The target was a putative Se/S carrier protein-like domain-containing protein from Syntrophothermus, possibly just one domain of it. The site comprised two helical stretches and a short loop.

Target sequence: MEEVDWYVLFPNHHEGLRLYRKLQVHGISCTIAPTPRAVSCCCGISLVVPAEAVDEVKAVAETVQVKVEGIVPVAKRKQWKYRSS

Starting antibody Fv: VH: EVQLQESGPSLVKPSQTLSLTCSVTGDLISSNHWSWIRKFPGNKLEYMGYIDKDGDTDYHPSLKSRISITRDTSKNQYYLQLNSVTTEDTATYYCARRGIMYWGQGTSVTVSS VL: DIVLTQSPATLSVTPGDSVSLSCRASQSVGKSLHWYQQKSHESPRLLIKYVNQRVSGIPSRFSGSGSGTDFTLSINSVETEDFGMYFCQQLRNDILTFGGGTKLEIK

The predicted pose of the binder on its target:
Amino acid sequence: MEEVDWYVLFPNHHEGLRLYRKLQVHGISCTIAPTPRAVSCCCGISLVVPAEAVDEVKAVAETVQVKVEGIVPVAKRKQWKYRSS
Amino acid sequence: EVQLQESGPSLVKPSQTLSLTCSVTGDLISSNHWSWIRKFPGNKLEYMGYIDKDGDTDYHPSLKSRISITRDTSKNQYYLQLNSVTTEDTATYYCARRGIMYWGQGTSVTVSS
Amino acid sequence: DIVLTQSPATLSVTPGDSVSLSCRASQSVGKSLHWYQQKSHESPRLLIKYVNQRVSGIPSRFSGSGSGTDFTLSINSVETEDFGMYFCQQLRNDILTFGGGTKLEIK
């Protein structure tokens, strides 16, 4: 079973940073991250949010009128050199 | 399960500083957004302010001149300091997680001579 | 400041009745409207976030609706454990305010 990160996508950097600040005020965890290459959009900046917060993010974006291009799952990439099983 | 527990004095004299502690178990102070709220006699609720995961604070404008919210990540606690209290500060004080989504138990504070 | 007006102040019902609690905002709050329950001698508990998003563990008899300035908390078939105070709360423009509450009591 593959773990995913949820990426909030934006038409531009300004919209992304505006939502980022509002989510902090709302107590919603999010991280600024580069938009994954597998996801096509006009902006290289995305927000990573917890799966359980996706609906909250939609509600906040609507309330503050931030344009969101999409909220998409992206497979996590495991990084390890040695692993005991 | 995450638990929040307020502690501090139940009685404070006017002009003194009210100091309260929120002790957190089941989550890290450094990974979340933490608030203080108070409930006055008569059921009026007032949001006081927050400290975020980066340690940055923001306060209700009416309290800004006398409030301080701080944390100690090694003890997994965050704190409320309210200076120059009056009887109008008599209330039940709550800490809260994720802004104000999950509330602690509450602690009653009376300000009187 | 955005003022939230809750009505009625007190609502007396018999268990099994279905009820609606009103919260009206002085200006639009979008979807940033939340509902809390506080029973005697307990801390507030979040029921519904962002108008209609029921919190995990909250019974399905609770639901929320509305938009902009007019919001409703509905309780389908009130149970005895539902009696207590209900508050709405908004967070638009970084200014957080609460309503004055509705007391739900047994008839």

All structures and binding outcomes here were computed, and none was measured. Numbering runs sequentially along each chain.

One side of the site ran from target Lys22 to Ile28, the other from Asp55 to Val64. In the starting design, light-chain Tyr50 spanned the two, hydrogen bonding to target His26 and resting against His26, Glu56, Ala59 and Val60. Each round modified the baseline, the best design up to that point.

Round 1 tried heavy-chain G99L+M101K, and the calculation was essentially indifferent, so the baseline stayed. Gly99 had grazed target Gly27, while leucine grazed Val25 and His26 instead. Met101 had brushed target Glu56, and lysine found no lasting partner despite its complementary charge.

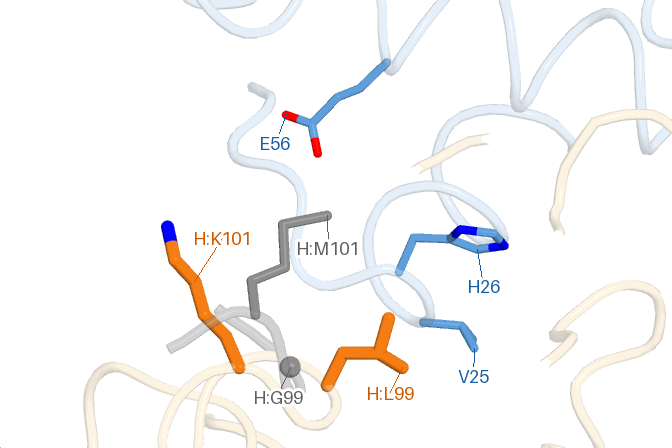
Heavy-chain G99L+M101K beside target Val25, His26 and Glu56, with old side chains gray, new ones orange and target residues blue. Each close-up shows one of several predicted models, with close polar atoms joined by dashes; the text goes by what most predictions agree on, which may be fewer bonds.

Round 2, heavy-chain H33F + light-chain L91N, was strongly disfavored. His33 had hydrogen bonded to the backbone of target Gln24, which a phenylalanine side chain cannot do, and Leu91 had covered target Val25 and His26. The variant could not be placed reliably, and either loss might have been responsible.

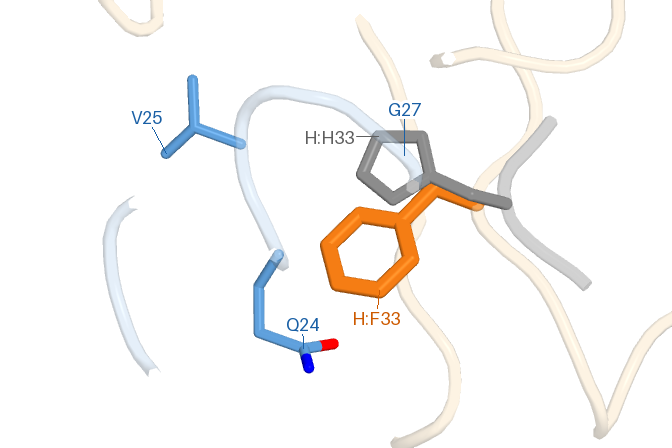
Heavy-chain H33F overlaid on the earlier pose, with target Gln24, Val25 and Gly27.

In round 3, light-chain L91N+R92K was disfavored by the calculation. Asn91 kept the backbone hydrogen bond to target His26 and added a side-chain bond, but lost leucine's packing. Lys92 engaged target Thr63 more closely than arginine had, while light-chain Asp94 lost its salt bridge to target Lys22. The new contacts apparently did not repay those losses.

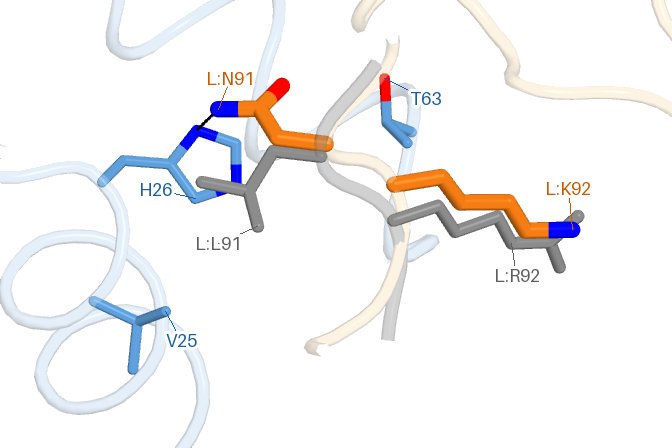
Light-chain L91N+R92K with target Val25, His26 and Thr63.

Light-chain Q53Y+L91S, in round 4, was heavily disfavored and gave no trustworthy pose. Gln53 had hydrogen bonded to the backbone of target Asp55. A rigid tyrosine might have fitted poorly there, and serine offered little of leucine's nonpolar surface at position 91.

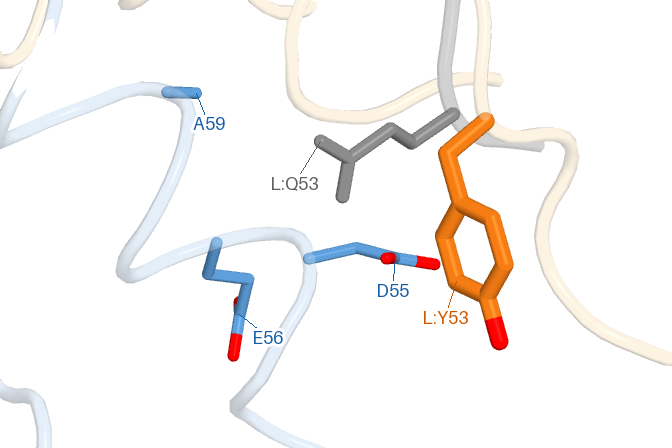
Light-chain Q53Y overlaid on the earlier pose, with target Asp55, Glu56 and Ala59.

Round 5 introduced heavy-chain N32Y+R98N, which the calculation favored, and both substitutions entered the baseline. Arg98 had formed a salt bridge with target Glu56 and a hydrogen bond to the Gly27 backbone, whereas the shorter asparagine bonded to the Val25 backbone. Tyr32 just reached target Gly27, where Asn32 had made no steady contact. Heavy-chain His33 and Lys53 also gained packing against target Val25 and Gln24, respectively. A closer fit along this helix may have outweighed the lost salt bridge, though neither substitution was tested alone.

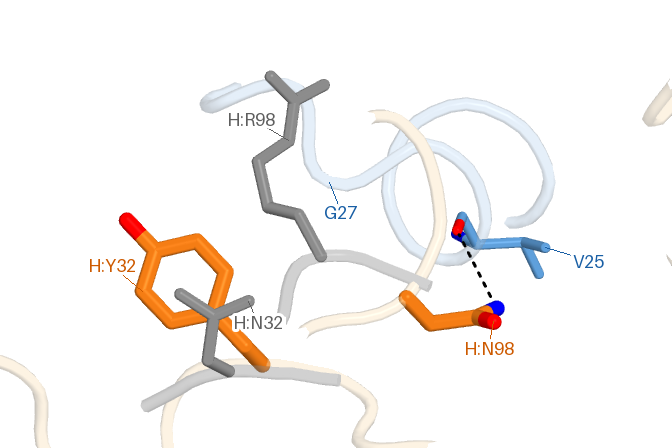
Heavy-chain N32Y+R98N with target Val25 and Gly27, the old binder overlaid on the new pose.

Round 6 tested light-chain Q53M+L91G, which was strongly disfavored against the new baseline. Methionine could not reproduce glutamine's hydrogen bond to target Asp55, and glycine left no side chain to cover target Val25 and His26. With no dependable pose, this round alone could not distinguish their effects.

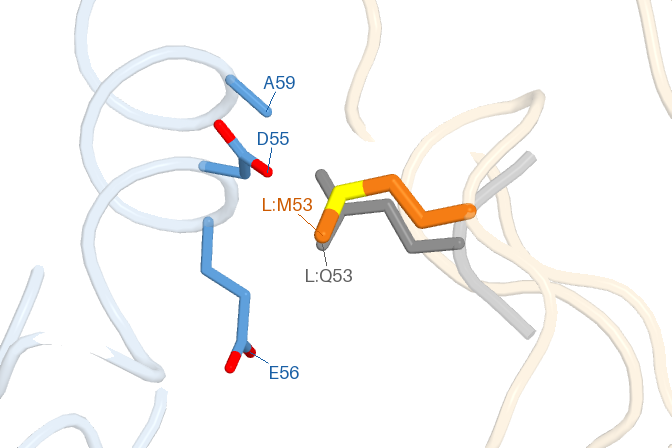
Light-chain Q53M with target Asp55, Glu56 and Ala59.

For light-chain K31N+Y50N, round 7, the calculation was sharply unfavorable and the placement uncertain. Lys31 had paired with target Glu62, and Tyr50 had bridged the two helices. Short, neutral asparagines presumably replaced neither the charge nor the broad ring.

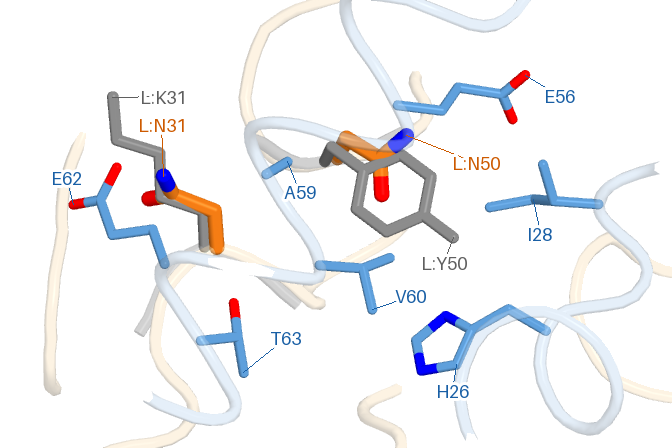
Light-chain K31N+Y50N overlaid on the earlier pose, with target residues including His26, Val60 and Glu62.

Round 8 combined heavy-chain Y50W + light-chain S32T and was disfavored. Tryptophan lay against target Val25, which the heavy-chain tyrosine had only skimmed. Ser32 had contacted target Thr63, including through a backbone hydrogen bond, while threonine pressed on both Thr63 and His26. Light-chain Tyr50 meanwhile lost its packing on His26, suggesting that threonine's extra methyl group intruded.

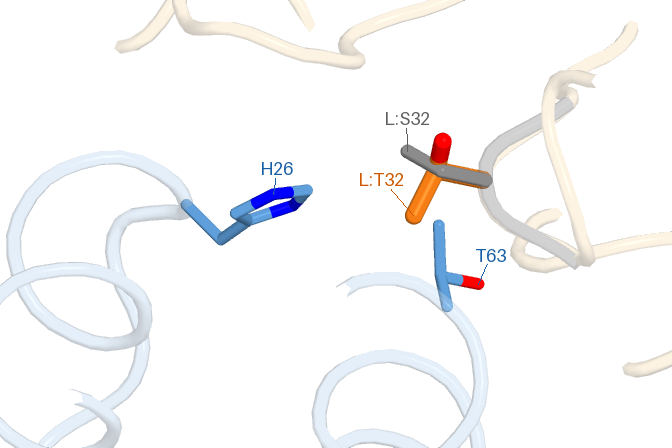
Light-chain S32T with target His26 and Thr63.

Heavy-chain R97K + light-chain K31I was strongly disfavored in round 9, with no reliable structure to inspect. Arg97 had been only marginally in contact with target Gly27, and lysine preserved its charge. The likelier cost was at position 31, where isoleucine could not form the salt bridge to target Glu62.

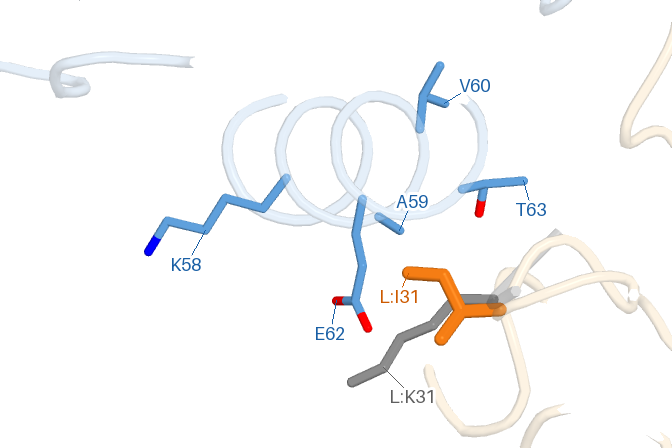
Light-chain K31I overlaid on the earlier pose, with target residues including Ala59, Glu62 and Thr63.

Round 10 brought light-chain S32N+K49L, and the calculation disfavored it by a wide margin. Leucine removed the charge through which Lys49, a framework residue, had paired with target Glu56. Asparagine added bulk beside target Thr63. Either could have mattered, but the pose remained unresolved.

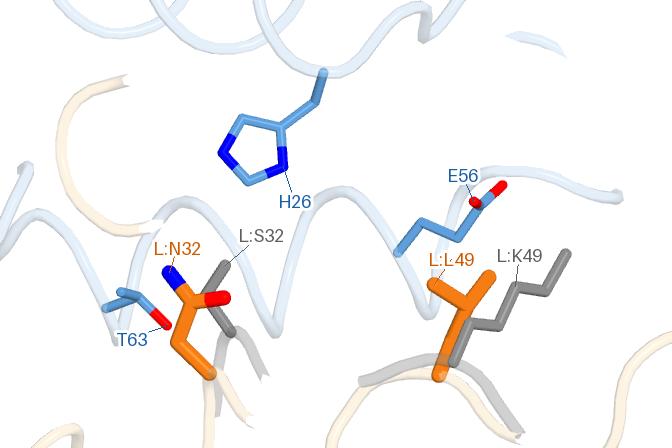
Light-chain S32N+K49L overlaid on the earlier pose, with target His26, Glu56 and Thr63.

In round 11, heavy-chain N98A + light-chain Y50F was heavily disfavored. Phenylalanine retained the tyrosine's packing and even reached target Ile28, but without a hydroxyl it lost the hydrogen bond to His26. Alanine gave up Asn98's bond to the target Val25 backbone. Although light-chain Ser32 picked up a bond to His26, the result suggested that at least one of the original hydrogen bonds was hard to replace.

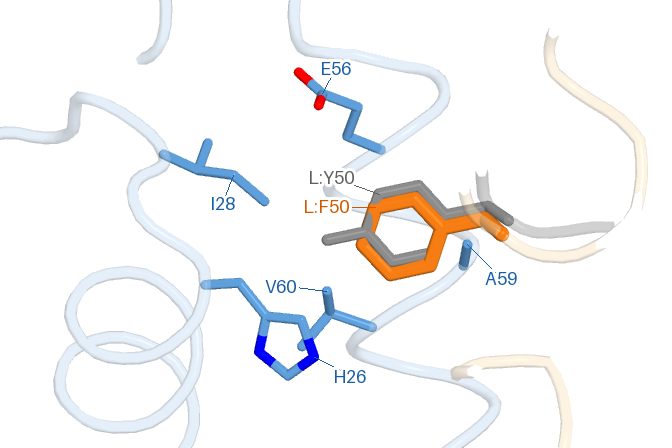
Light-chain Y50F with target His26, Ile28, Glu56, Ala59 and Val60.

Round 12, heavy-chain G99I + light-chain Y50A, was also strongly disfavored, and no convincing complex emerged. Alanine removed both the ring and the hydroxyl that had met target His26, probably leaving a gap. Isoleucine added a branched side chain where glycine had skirted target Val25 and His26.

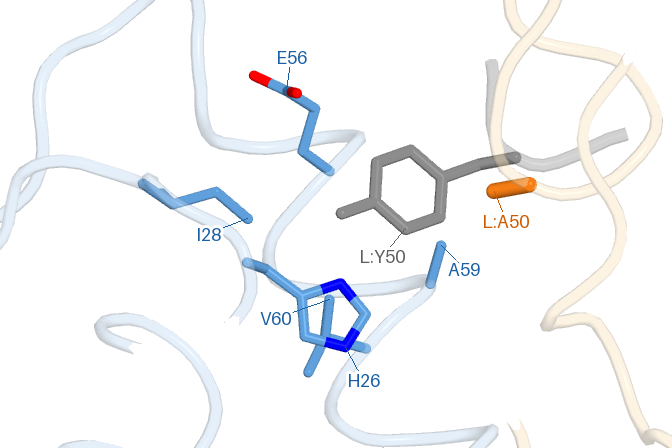
Light-chain Y50A overlaid on the earlier pose, with target residues including His26, Glu56 and Val60.

Heavy-chain G99S+I100L followed in round 13, and the calculation disfavored it. Serine, like glycine, made only glancing contact around target His26, and leucine lost Ile100's faint contacts with His26 and Glu56. Target Gln24 gained a backbone hydrogen bond from heavy-chain His33 but lost its packing with heavy-chain Lys53. These small shifts did not clearly explain the outcome.

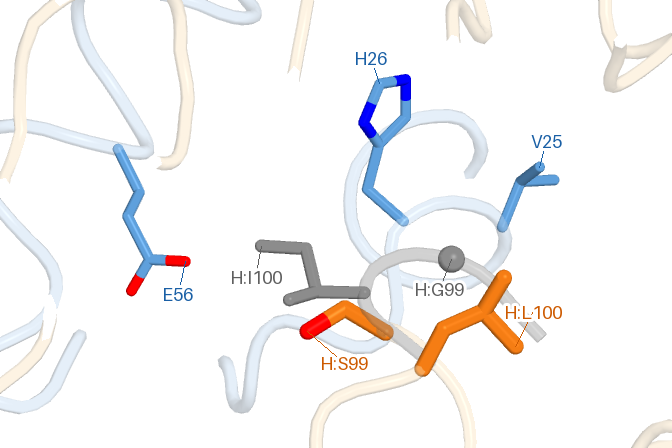
Heavy-chain G99S+I100L with target Val25, His26 and Glu56.

Round 14 paired heavy-chain G99P + light-chain S32Y, a combination strongly disfavored by the calculation. Tyrosine may have been too large for serine's place against target Thr63, and proline may have distorted the heavy-chain loop near target Val25 and His26. No reliable pose was available to check either idea.

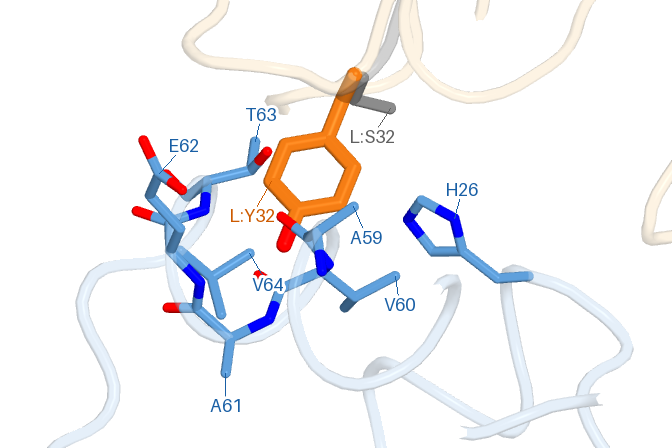
Light-chain S32Y overlaid on the earlier pose, with target residues including His26, Thr63 and Val64.

Light-chain S32R+D94E, round 15, was sharply disfavored and could not be positioned with confidence. Arginine put a long, charged side chain where serine had sat against target Thr63. Glutamate kept the charge of Asp94, though its extra length might have upset the salt bridge to target Lys22.

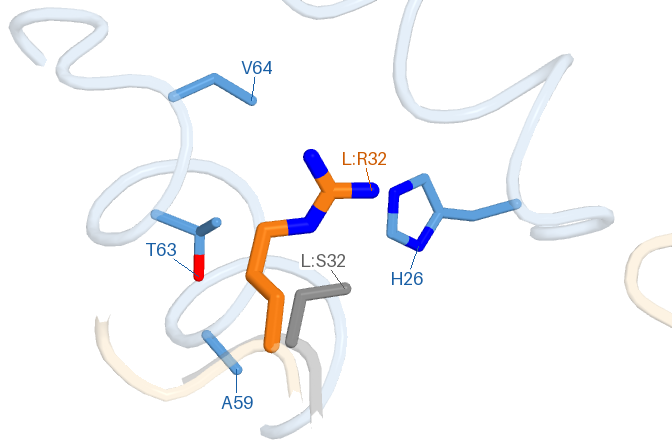
Light-chain S32R overlaid on the earlier pose, with target His26, Ala59, Thr63 and Val64.

Round 16 tested light-chain Y50R+R92K, which the calculation heavily disfavored, leaving the binding mode uncertain. Flexible, charged arginine was probably a poor substitute for a ring lying on nonpolar target Ala59 and Val60. The substitution at position 92, beside target Thr63, was chemically much milder.

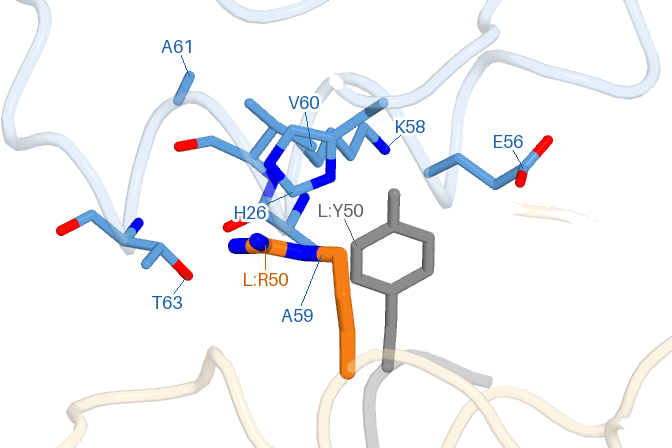
Light-chain Y50R overlaid on the earlier pose, with target residues including His26, Ala59 and Val60.

In round 17, light-chain V29I+G30Y was strongly disfavored. Both original residues had only brushed target Thr63, as isoleucine still did. Tyr30 spread across target Glu62, Thr63 and Gln65, hydrogen bonding to the last. However, light-chain Lys31 lost its salt bridge to Glu62, and both Lys31 and Ser32 lost their backbone hydrogen bonds to Thr63. The added surface seemed to come at the expense of more valuable neighboring contacts.

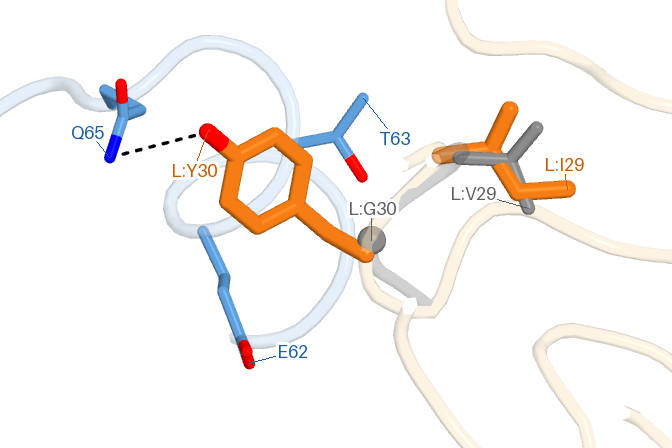
Light-chain V29I+G30Y with target Glu62, Thr63 and Gln65.

Round 18 tried light-chain Q53M+R92K, which was favored by the calculation and became the baseline. Methionine gave up glutamine's hydrogen bond to the target Asp55 backbone but lay along both Asp55 and Glu56, perhaps because its flexible, nonpolar chain suited their carbon atoms. Lys92 rested on target Thr63, as arginine had. Neither substitution could take sole credit, but their success together pointed to L91G and Y50R as the likely liabilities in rounds 6 and 16.

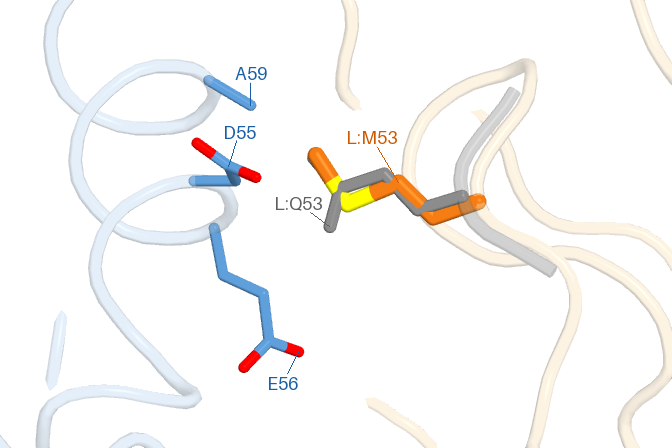
Light-chain Q53M beside target Asp55, Glu56 and Ala59.

The best design overall therefore carried heavy-chain N32Y+R98N and light-chain Q53M+R92K. The calculation favored it over the start, and its predicted interface was moderately confident.

Final sequence: VH: EVQLQESGPSLVKPSQTLSLTCSVTGDLISSYHWSWIRKFPGNKLEYMGYIDKDGDTDYHPSLKSRISITRDTSKNQYYLQLNSVTTEDTATYYCARNGIMYWGQGTSVTVSS VL: DIVLTQSPATLSVTPGDSVSLSCRASQSVGKSLHWYQQKSHESPRLLIKYVNMRVSGIPSRFSGSGSGTDFTLSINSVETEDFGMYFCQQLKNDILTFGGGTKLEIK

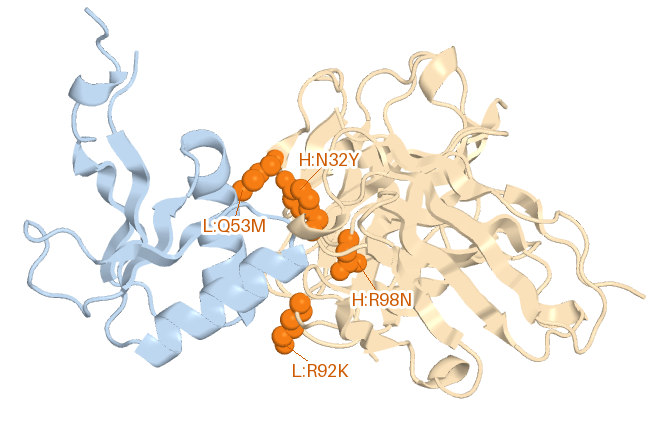
The whole final complex, with the target pale blue, the binder pale orange and side chains that differ from the start as orange spheres.

Because substitutions always came in pairs, the preferences of individual positions remained inferences. The predictions favored an interface carried mainly by the light chain and centered on target His26. That meant a tyrosine at light-chain position 50, supplying both a ring and a hydroxyl, and a nonpolar leucine at 91 over target Val25 and His26. Around this center, favored designs kept complementary charges, with light-chain Lys31, Lys49 and Asp94 facing target Glu62, Glu56 and Lys22, respectively. They also kept a small serine at light-chain position 32, close against target Thr63.

There was room for change nearby. The predictions favored a short hydrogen-bonding asparagine at heavy-chain position 98 together with tyrosine at 32, with heavy-chain His33 and Lys53 lying against the target's Gln24 and Val25 stretch. They likewise favored a flexible methionine at light-chain position 53 together with lysine at 92. On the light chain, they disfavored every design that replaced Tyr50, made Leu91 smaller or polar, enlarged Ser32, neutralized Lys31 or Lys49, or added bulk at positions 29 and 30, even when it gained new contacts.